# Shaping a nanobody against an Arthrobacter DUF6504 protein

The target was a DUF6504 domain-containing protein from Arthrobacter. The site in question was a patch of beta strands and neighbouring loops, with a mix of charged, polar and hydrophobic side chains.

Target sequence: MTAHQVDEIDPGSRPLNEEADIRFTARDEPLALRWRGSIWQVRGEPLRWSSSRSWWEPDPAGIMGQGSIMTMQYWRFRAQTGPASPILVFDICSDPRWEGWRLVRVTNLAVH

The binder was a 121-residue nanobody, a single antibody domain with three recognition loops, CDR1 to CDR3.

Starting sequence: QVQLVESGGGLVQAGGSLRLSCTASGYTGIIDLMAWYRQAPGKERELVAAILSDGGTGYADSVKGRFTISRDNTKNTVSLQMDSLKPEDTAVYYCNAEVYDDDDGIIYLFWGQGTQVTVSS

Predicted structure:
């Protein structure tokens, strides 16, 4: 994927719910993601955050556990397929059902 | 023309506290994330803390338990309470905002001008 050929149809305009084919560094930080036929290399410092959900609230990924309140773990990182390619923002969420991460959002980034 | 205005920096003794504030104005869309970064002389800019629109927070390991990020959505103001300050926290602190424009589906990235924090021993 070149800088001018990023899939403009749906990156980040809607929630996603797909298995994240992601590699991590030895320090458990995102390193690279295979997505839509390309390898997206992480750039800059990834952000990790958590968010709470209760069992009575909508579960957008369908993966919230049983019981009362679940804490979801997320990474947000920036990645590109090459140095001159567009940078996208990727959000991944932990998924207890797959013992892995789910890709939940992809958004185009514009820097000013 | 989005503007981020930082305030609250200064000189403080080790073990002391400071509170930084950043107010965003002039944007269209939704502030998806506000964050603080810092840059010491000769070093790369690094993430310190972030708060997302859903209230989730993230912290660099070096500041966990000492710094607290909070957000007042009615004023689009993010604050960083910095306690138990150490000389290694000395840096220029920059406010950062990621603004999601739901018309085009793009995140726009904005930076403040920075505020100096100096922690003397």
């Amino acid at each position: 994927m070149t800088a001018h050929q990023v899939d403009e149809i749906d990156p980040g305009s809607r929630p996603l719910n797909e298995e994240a084919d992601i590699r991590f560094t030895a320090r458990d930080e995102p390193l690279a993601l295979r997505w839509r036929g390309s390898i997206w290399q992480v750039r800059g410092e990834p952000l990790r955050w958590s968010s709470s959900r209760s069992w009575w609230e909508p579960d957008p990924a369908g993966i919230m556990g049983q019981g009362s309140i679940m804490t979801m773990q997320y990474w947000r990182f920036r990645a590109q397929t090459g140095p001159a390619s567009p940078i996208l923002v990727f959000d991944i969420c932990s998924d207890p059902r797959w013992e892995g991460w789910r890709l939940v959002r992809v958004t185009n980034l514009a820097v000013h | 023309q989005v503007q981020l205005v930082e305030s609250g920096g200064g000189l403080v003794q080790a073990g002391g506290s400071l509170r930084l504030s950043c107010t965003a104005s002039g944007y269209t869309g939704i502030i998806d994330l506000m964050a603080w970064y810092r840059q010491a002389p000769g070093k790369e800019r690094e993430l310190v803390a972030a708060i997302l629109s859903d209230g989730g927070t993230g912290y660099a390991d070096s500041v966990k338990g000492r710094f607290t990020i909070s957000r007042d959505n009615t004023k689009n103001t993010v604050s960083l309470q910095m306690d138990s300050l150490k000389p290694e926290d000395t840096a220029v602190y920059y406010c950062n905002a990621e603004v999601y424009d739901d018309d085009d589906g793009i995140i726009y990235l904005f930076w403040g001008q920075g505020t100096q924090v100096t922690v003397s021993s």

Residues are numbered sequentially along each chain, not by an antibody scheme. All structures and binding changes here were computed, not measured. Each step tested one swap against the current lead, initially the starting nanobody, which had no reliably predicted position on the target.

## Step 1: p.Gly56Arg

The p.Gly56Arg variant seemed, in the prediction, to bind less strongly than the current lead. Neither glycine nor the long, positive arginine at this CDR2 position gave a dependable complex, so contacts could not explain the decline.

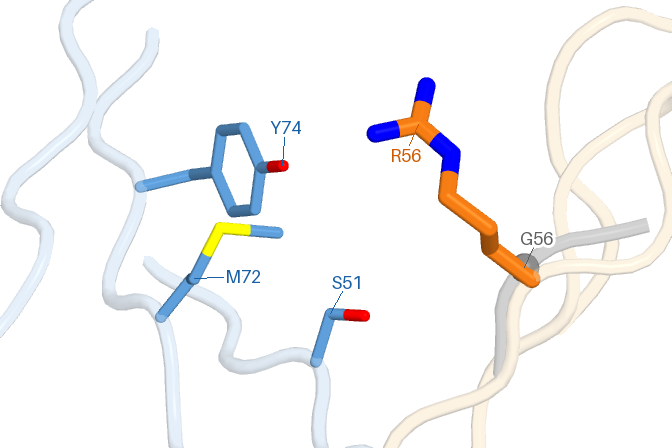
The p.Gly56Arg swap near target Ser51, Met72 and Tyr74, with the old binder laid onto the new pose (old side chain gray, new orange, target residues blue). Dashes in these pictures mark polar contacts in a single prediction; a bond that most other predictions lack is treated as absent in the text.

## Step 2: p.Leu33Arg

With p.Leu33Arg in place, predicted binding fell. A hydrophobic CDR1 side chain became a charged one, but the nanobody's placement stayed uncertain, leaving the cause open.

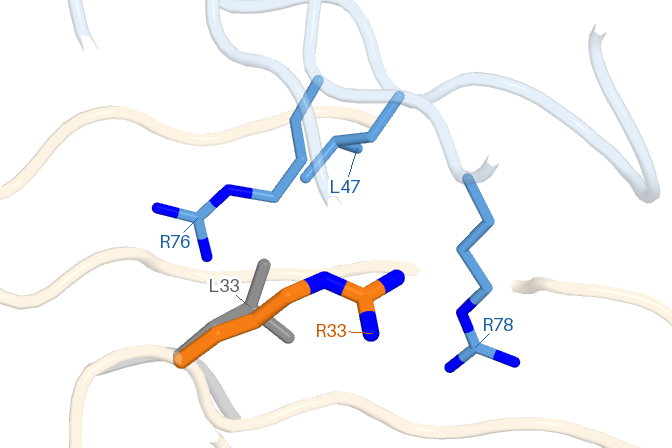
The p.Leu33Arg swap with target Leu47, Arg76 and Arg78.

## Step 3: p.Gly58Ala

When introduced into CDR2, p.Gly58Ala improved modelled binding, and the variant became the current lead. The nanobody now took up a defined position, with its Ala58 grazing target Leu47, Arg48 and Trp49. Alanine adds a methyl group and restricts the backbone, so it may have steadied this stretch while offering a small hydrophobic contact.

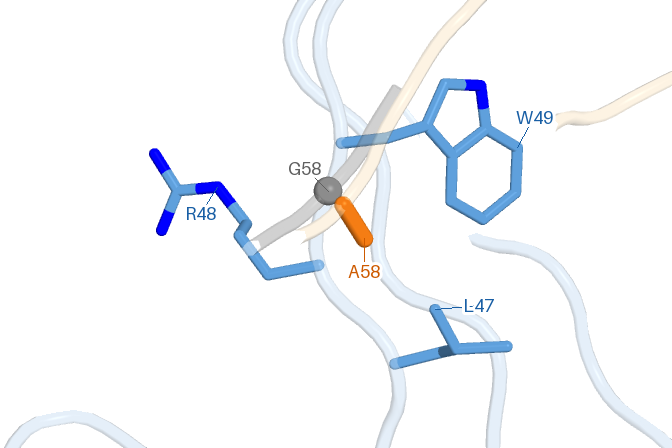
The p.Gly58Ala swap with target Leu47, Arg48 and Trp49.

## Step 4: p.Asp54Asn

The binder was changed by p.Asp54Asn, and predicted binding suffered. In CDR2, Asp54 had brushed target Trp49, Ser51 and Tyr74; with asparagine, the placement became unreliable. The two side chains are similar in size, which suggested that the negative charge or hydrogen-bonding pattern mattered.

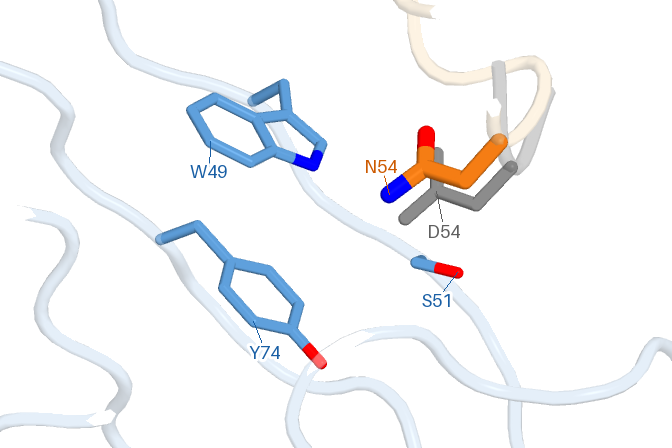
The p.Asp54Asn swap with target Trp49, Ser51 and Tyr74.

## Step 5: p.Glu98Arg

Assessed against the current lead, p.Glu98Arg was predicted to bind far less strongly. Glu98 in CDR3 had formed salt bridges with target Arg76 and Arg78, and the variant had no settled binding mode. Reversing the charge probably turned attraction to those arginines into repulsion.

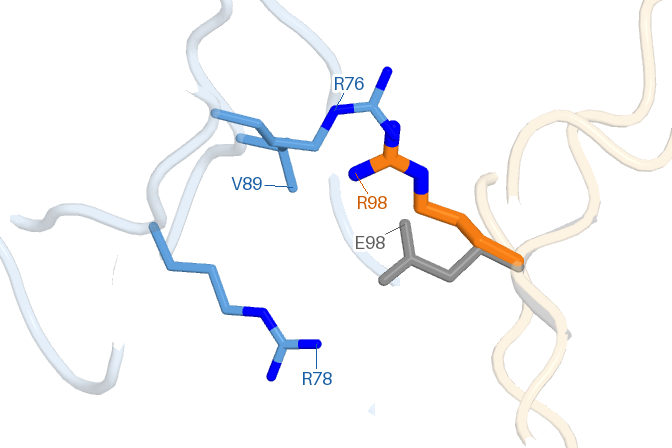
The p.Glu98Arg variant laid onto the earlier design's pose, with target Arg76, Arg78 and Val89.

## Step 6: p.Ile107Pro

Per the model, p.Ile107Pro sharply lowered affinity. Ile107 in CDR3 had rested against target Val89, Thr107 and Leu109, while its backbone hydrogen-bonded to that of target Asn108 and Ala110. Proline left no trustworthy complex. It lacks a backbone NH and constrains the chain, so it likely disrupted this strand-like pairing.

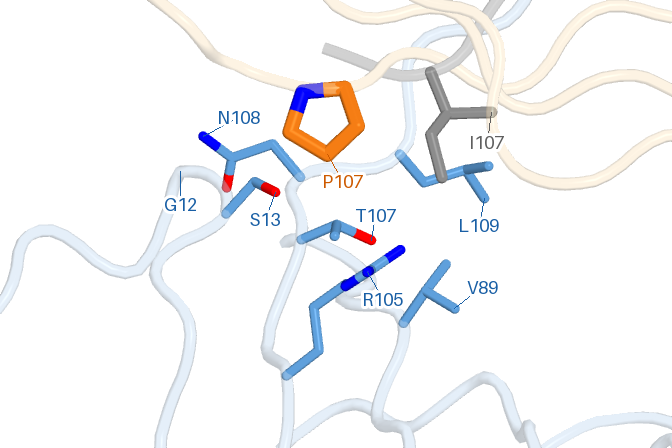
The p.Ile107Pro swap with target residues including Val89, Thr107, Asn108 and Leu109.

## Step 7: p.Phe110His

The p.Phe110His variant appeared in the model to bind about as strongly as the current lead, and was not kept. Phe110 in CDR3 had no consistent partner, and histidine only skimmed target His112, suggesting a peripheral position.

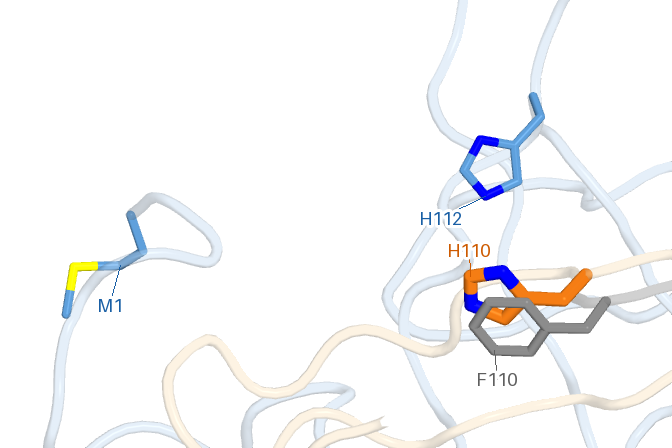
The p.Phe110His swap with target Met1 and His112.

## Step 8: p.Thr57Asn

With p.Thr57Asn in place, computed binding dropped. Thr57 in CDR2 had lightly touched target Arg48, Trp49 and Ser50, whereas the variant could not be placed reliably. Such faint contacts explained little, though threonine's branched side chain may have supported the local backbone shape.

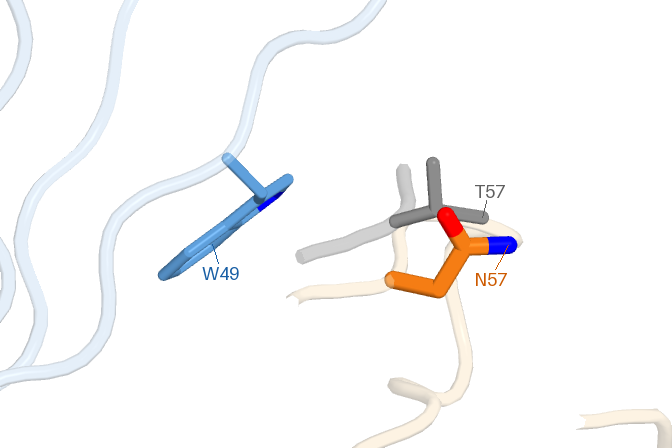
The p.Thr57Asn swap with target Trp49.

## Step 9: p.Gly56Met

Introducing p.Gly56Met severely impaired predicted binding. The binder's Gly56 had sat just within reach of target Trp49 and Ser50, and methionine left the complex ill-defined. Since arginine had also fared worse here, the position may need glycine's small size or backbone freedom.

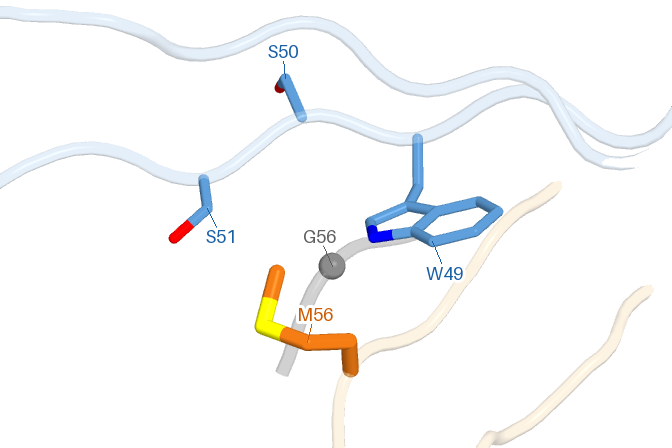
The p.Gly56Met swap with target Trp49, Ser50 and Ser51.

## Step 10: p.Phe110Tyr

The binder received p.Phe110Tyr, with no net effect on predicted binding. Unlike phenylalanine, tyrosine leaned on target His112. The binder's neighbouring Leu109 gained a backbone hydrogen bond with target Ala110 and contact with target Val111, but left the target's own Leu109. These shifts may have balanced out, and phenylalanine stayed.

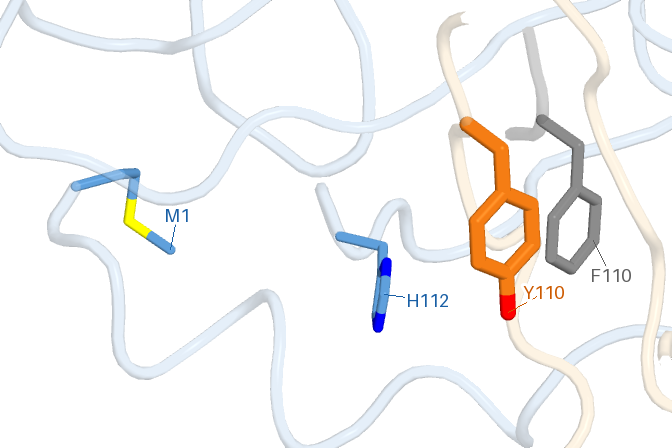
The p.Phe110Tyr swap with target Met1 and His112.

## Step 11: p.Tyr100Asp

When p.Tyr100Asp was assessed, its modelled binding was far weaker than the current lead's. Tyr100 in CDR3 had lain against target Thr107; with aspartate, no clear arrangement emerged. A short, charged side chain probably could not replace the ring's broad packing surface.

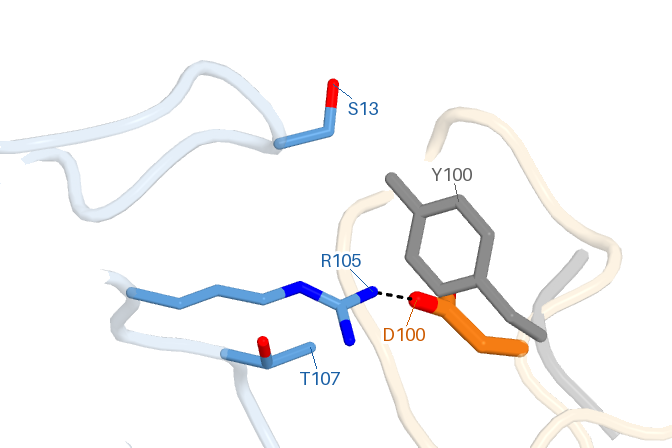
The p.Tyr100Asp swap with target Ser13, Arg105 and Thr107.

## Step 12: p.Leu109Glu

According to the model, p.Leu109Glu boosted affinity, and it joined p.Gly58Ala in the current lead. The CDR3 leucine had pressed against target Arg78 and Leu109. Glutamate instead formed a salt bridge with that arginine, and binder Leu52 gained contact with target Leu47. Pairing with the arginine's charge likely suited this spot better than hydrophobic contact.

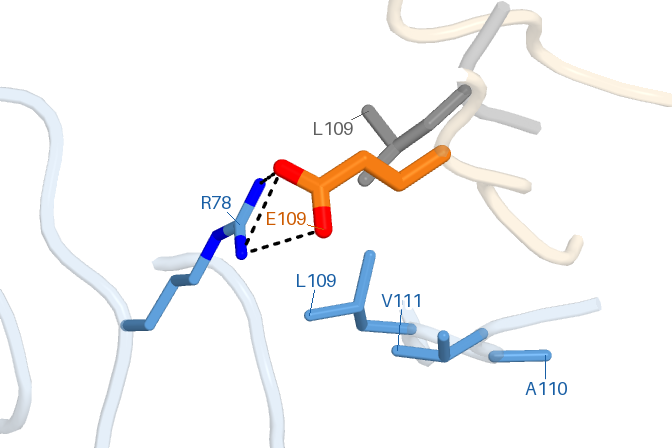
The p.Leu109Glu swap with target Arg78, Leu109, Ala110 and Val111.

## Step 13: p.Ile107Leu

The p.Ile107Leu variant seemed to match the current lead in predicted binding, and was not adopted. Leucine preserved isoleucine's packing and backbone hydrogen bonds, although binder Ile106 lost touch with target Leu109. In contrast to proline, a similar hydrophobic residue with a free backbone NH was apparently enough.

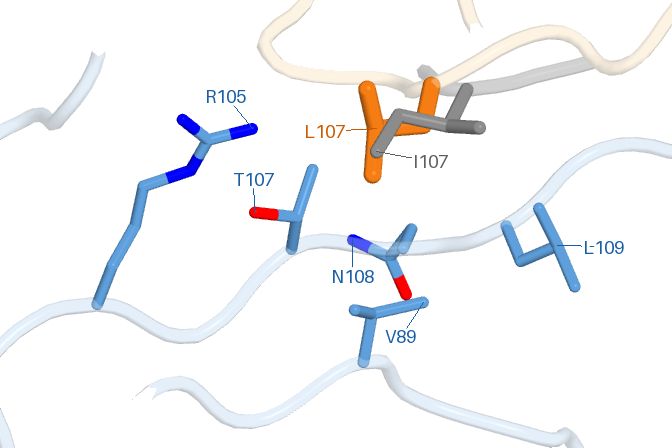
The p.Ile107Leu swap with target Val89, Arg105, Thr107, Asn108 and Leu109.

## Step 14: p.Gly105Thr

With p.Gly105Thr in place, computed binding stayed about level, and the current lead stood. Gly105 in CDR3 had scarcely reached target Thr107 and Asn108. Threonine hydrogen-bonded to target Asp10, nestled against target Pro11 and Gly12, and made backbone hydrogen bonds with target Asn108. However, binder Leu52 and Tyr100 lost their respective contacts with target Leu47 and Ser13, perhaps offsetting the gains.

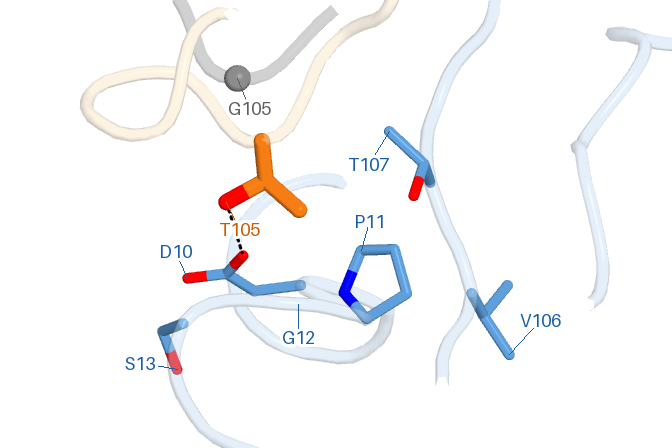
The p.Gly105Thr swap with target residues including Asp10, Pro11, Gly12 and Thr107.

## Step 15: p.Gly105Asn

Introduced at the same position, p.Gly105Asn improved predicted binding and was carried forward. Where glycine had made only glancing contact, asparagine lay against target Arg14 and Thr107, hydrogen-bonded to the backbone of target Val106, and used its own backbone to bond with target Asn108. Binder Tyr100 and the backbone of binder Asp102 gained hydrogen bonds to target Arg14, as did binder Asp54 to target Ser51.

Threonine had made the same bonds to target Asn108, and both swaps shed the contacts with target Leu47 and Ser13. Asparagine's advantage therefore plausibly came from reaching target Val106 and drawing target Arg14 into the interface.

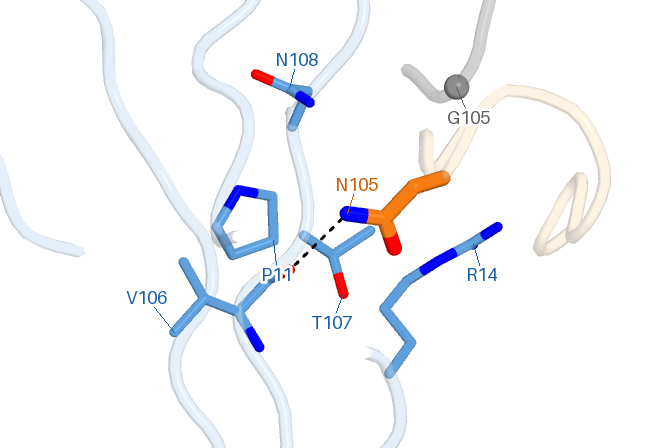
The p.Gly105Asn swap with target Pro11, Arg14, Val106, Thr107 and Asn108.

## Step 16: p.Asp32Tyr

The binder was altered by p.Asp32Tyr, and modelled binding weakened. Asp32 in CDR1 had formed salt bridges with target Arg76 and Arg105. Tyrosine rested on the former and hydrogen-bonded to target Asp91, while binder Asp54 lost its bond to target Ser51. The new contacts apparently could not repay the lost charge pairing.

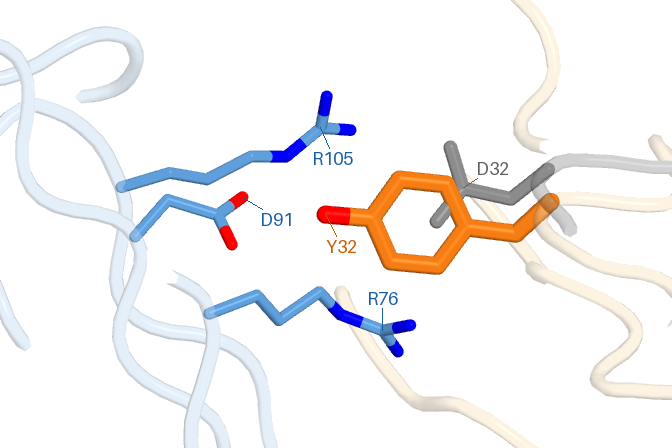
The p.Asp32Tyr swap with target Arg76, Asp91 and Arg105.

## Step 17: p.Leu52Pro

Per the model, p.Leu52Pro probably left affinity unchanged, and leucine was retained. Both residues sat against target Trp49, and binder Tyr100 picked up contact with target Arg105. Proline may have been tolerated because this CDR2 position made no backbone hydrogen bond to the target.

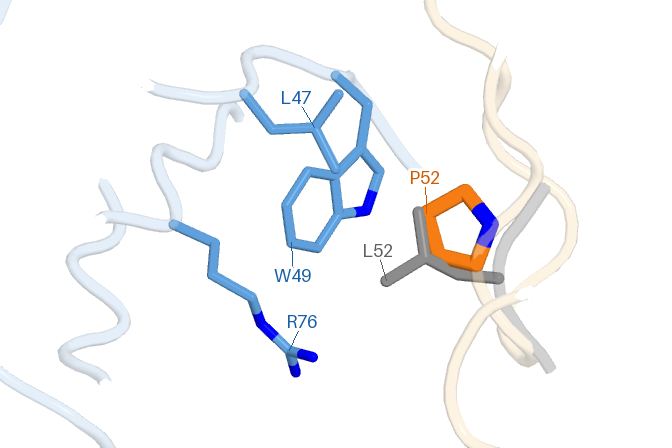
The p.Leu52Pro swap with target Leu47, Trp49 and Arg76.

## Step 18: p.Ile106Val

On assessment, p.Ile106Val was predicted to bind about as strongly as the current lead, and was set aside. The shorter valine in CDR3 kept contact with target Asn108 and Ala110 but lost target His4 and Leu109, suggesting that those lost contacts contributed little.

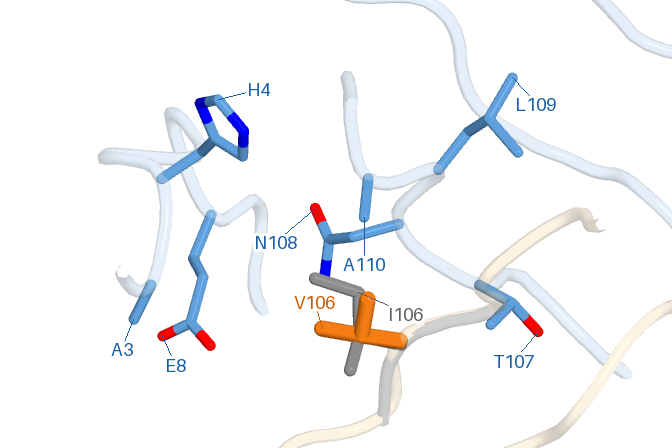
The p.Ile106Val swap with target residues including His4, Asn108, Leu109 and Ala110.

## The resulting design: p.Gly58Ala + p.Gly105Asn + p.Leu109Glu

The best design carried p.Gly58Ala + p.Gly105Asn + p.Leu109Glu. It had a well-defined modelled interface and was predicted to bind far better than the start.

Final sequence: QVQLVESGGGLVQAGGSLRLSCTASGYTGIIDLMAWYRQAPGKERELVAAILSDGGTAYADSVKGRFTISRDNTKNTVSLQMDSLKPEDTAVYYCNAEVYDDDDNIIYEFWGQGTQVTVSS

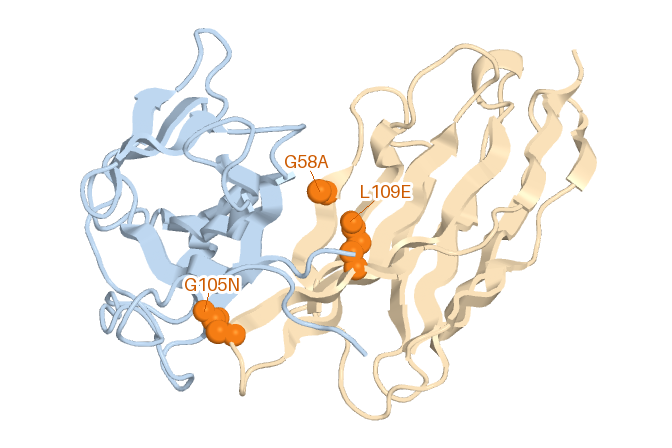
The whole final complex, with the target pale blue, the binder pale orange and the side chains changed from the start as orange spheres.

## What this target wants

The predictions favored acidic side chains facing the target's arginines: binder Asp32, Glu98 and Glu109 together engaged target Arg76, Arg78 and Arg105. They also favored a CDR3 paired backbone to backbone with the target, carrying isoleucine or leucine at 107, asparagine at 105 and tyrosine's broad ring at 100. In CDR2, near target Leu47 and Trp49, they preferred alanine to glycine at 58, with Asp54, Gly56 and Thr57 left intact. Binder positions 52, 106 and 110 tolerated the swaps tried, without benefit.

The predictions argued against removing or reversing the paired negative charges, adding bulk at binder position 56, or placing arginine at 33, aspartate at 100 or proline at 107. What they rewarded was charge set opposite a partner, with the backbone pairing and hydrophobic packing around binder Ile107 preserved.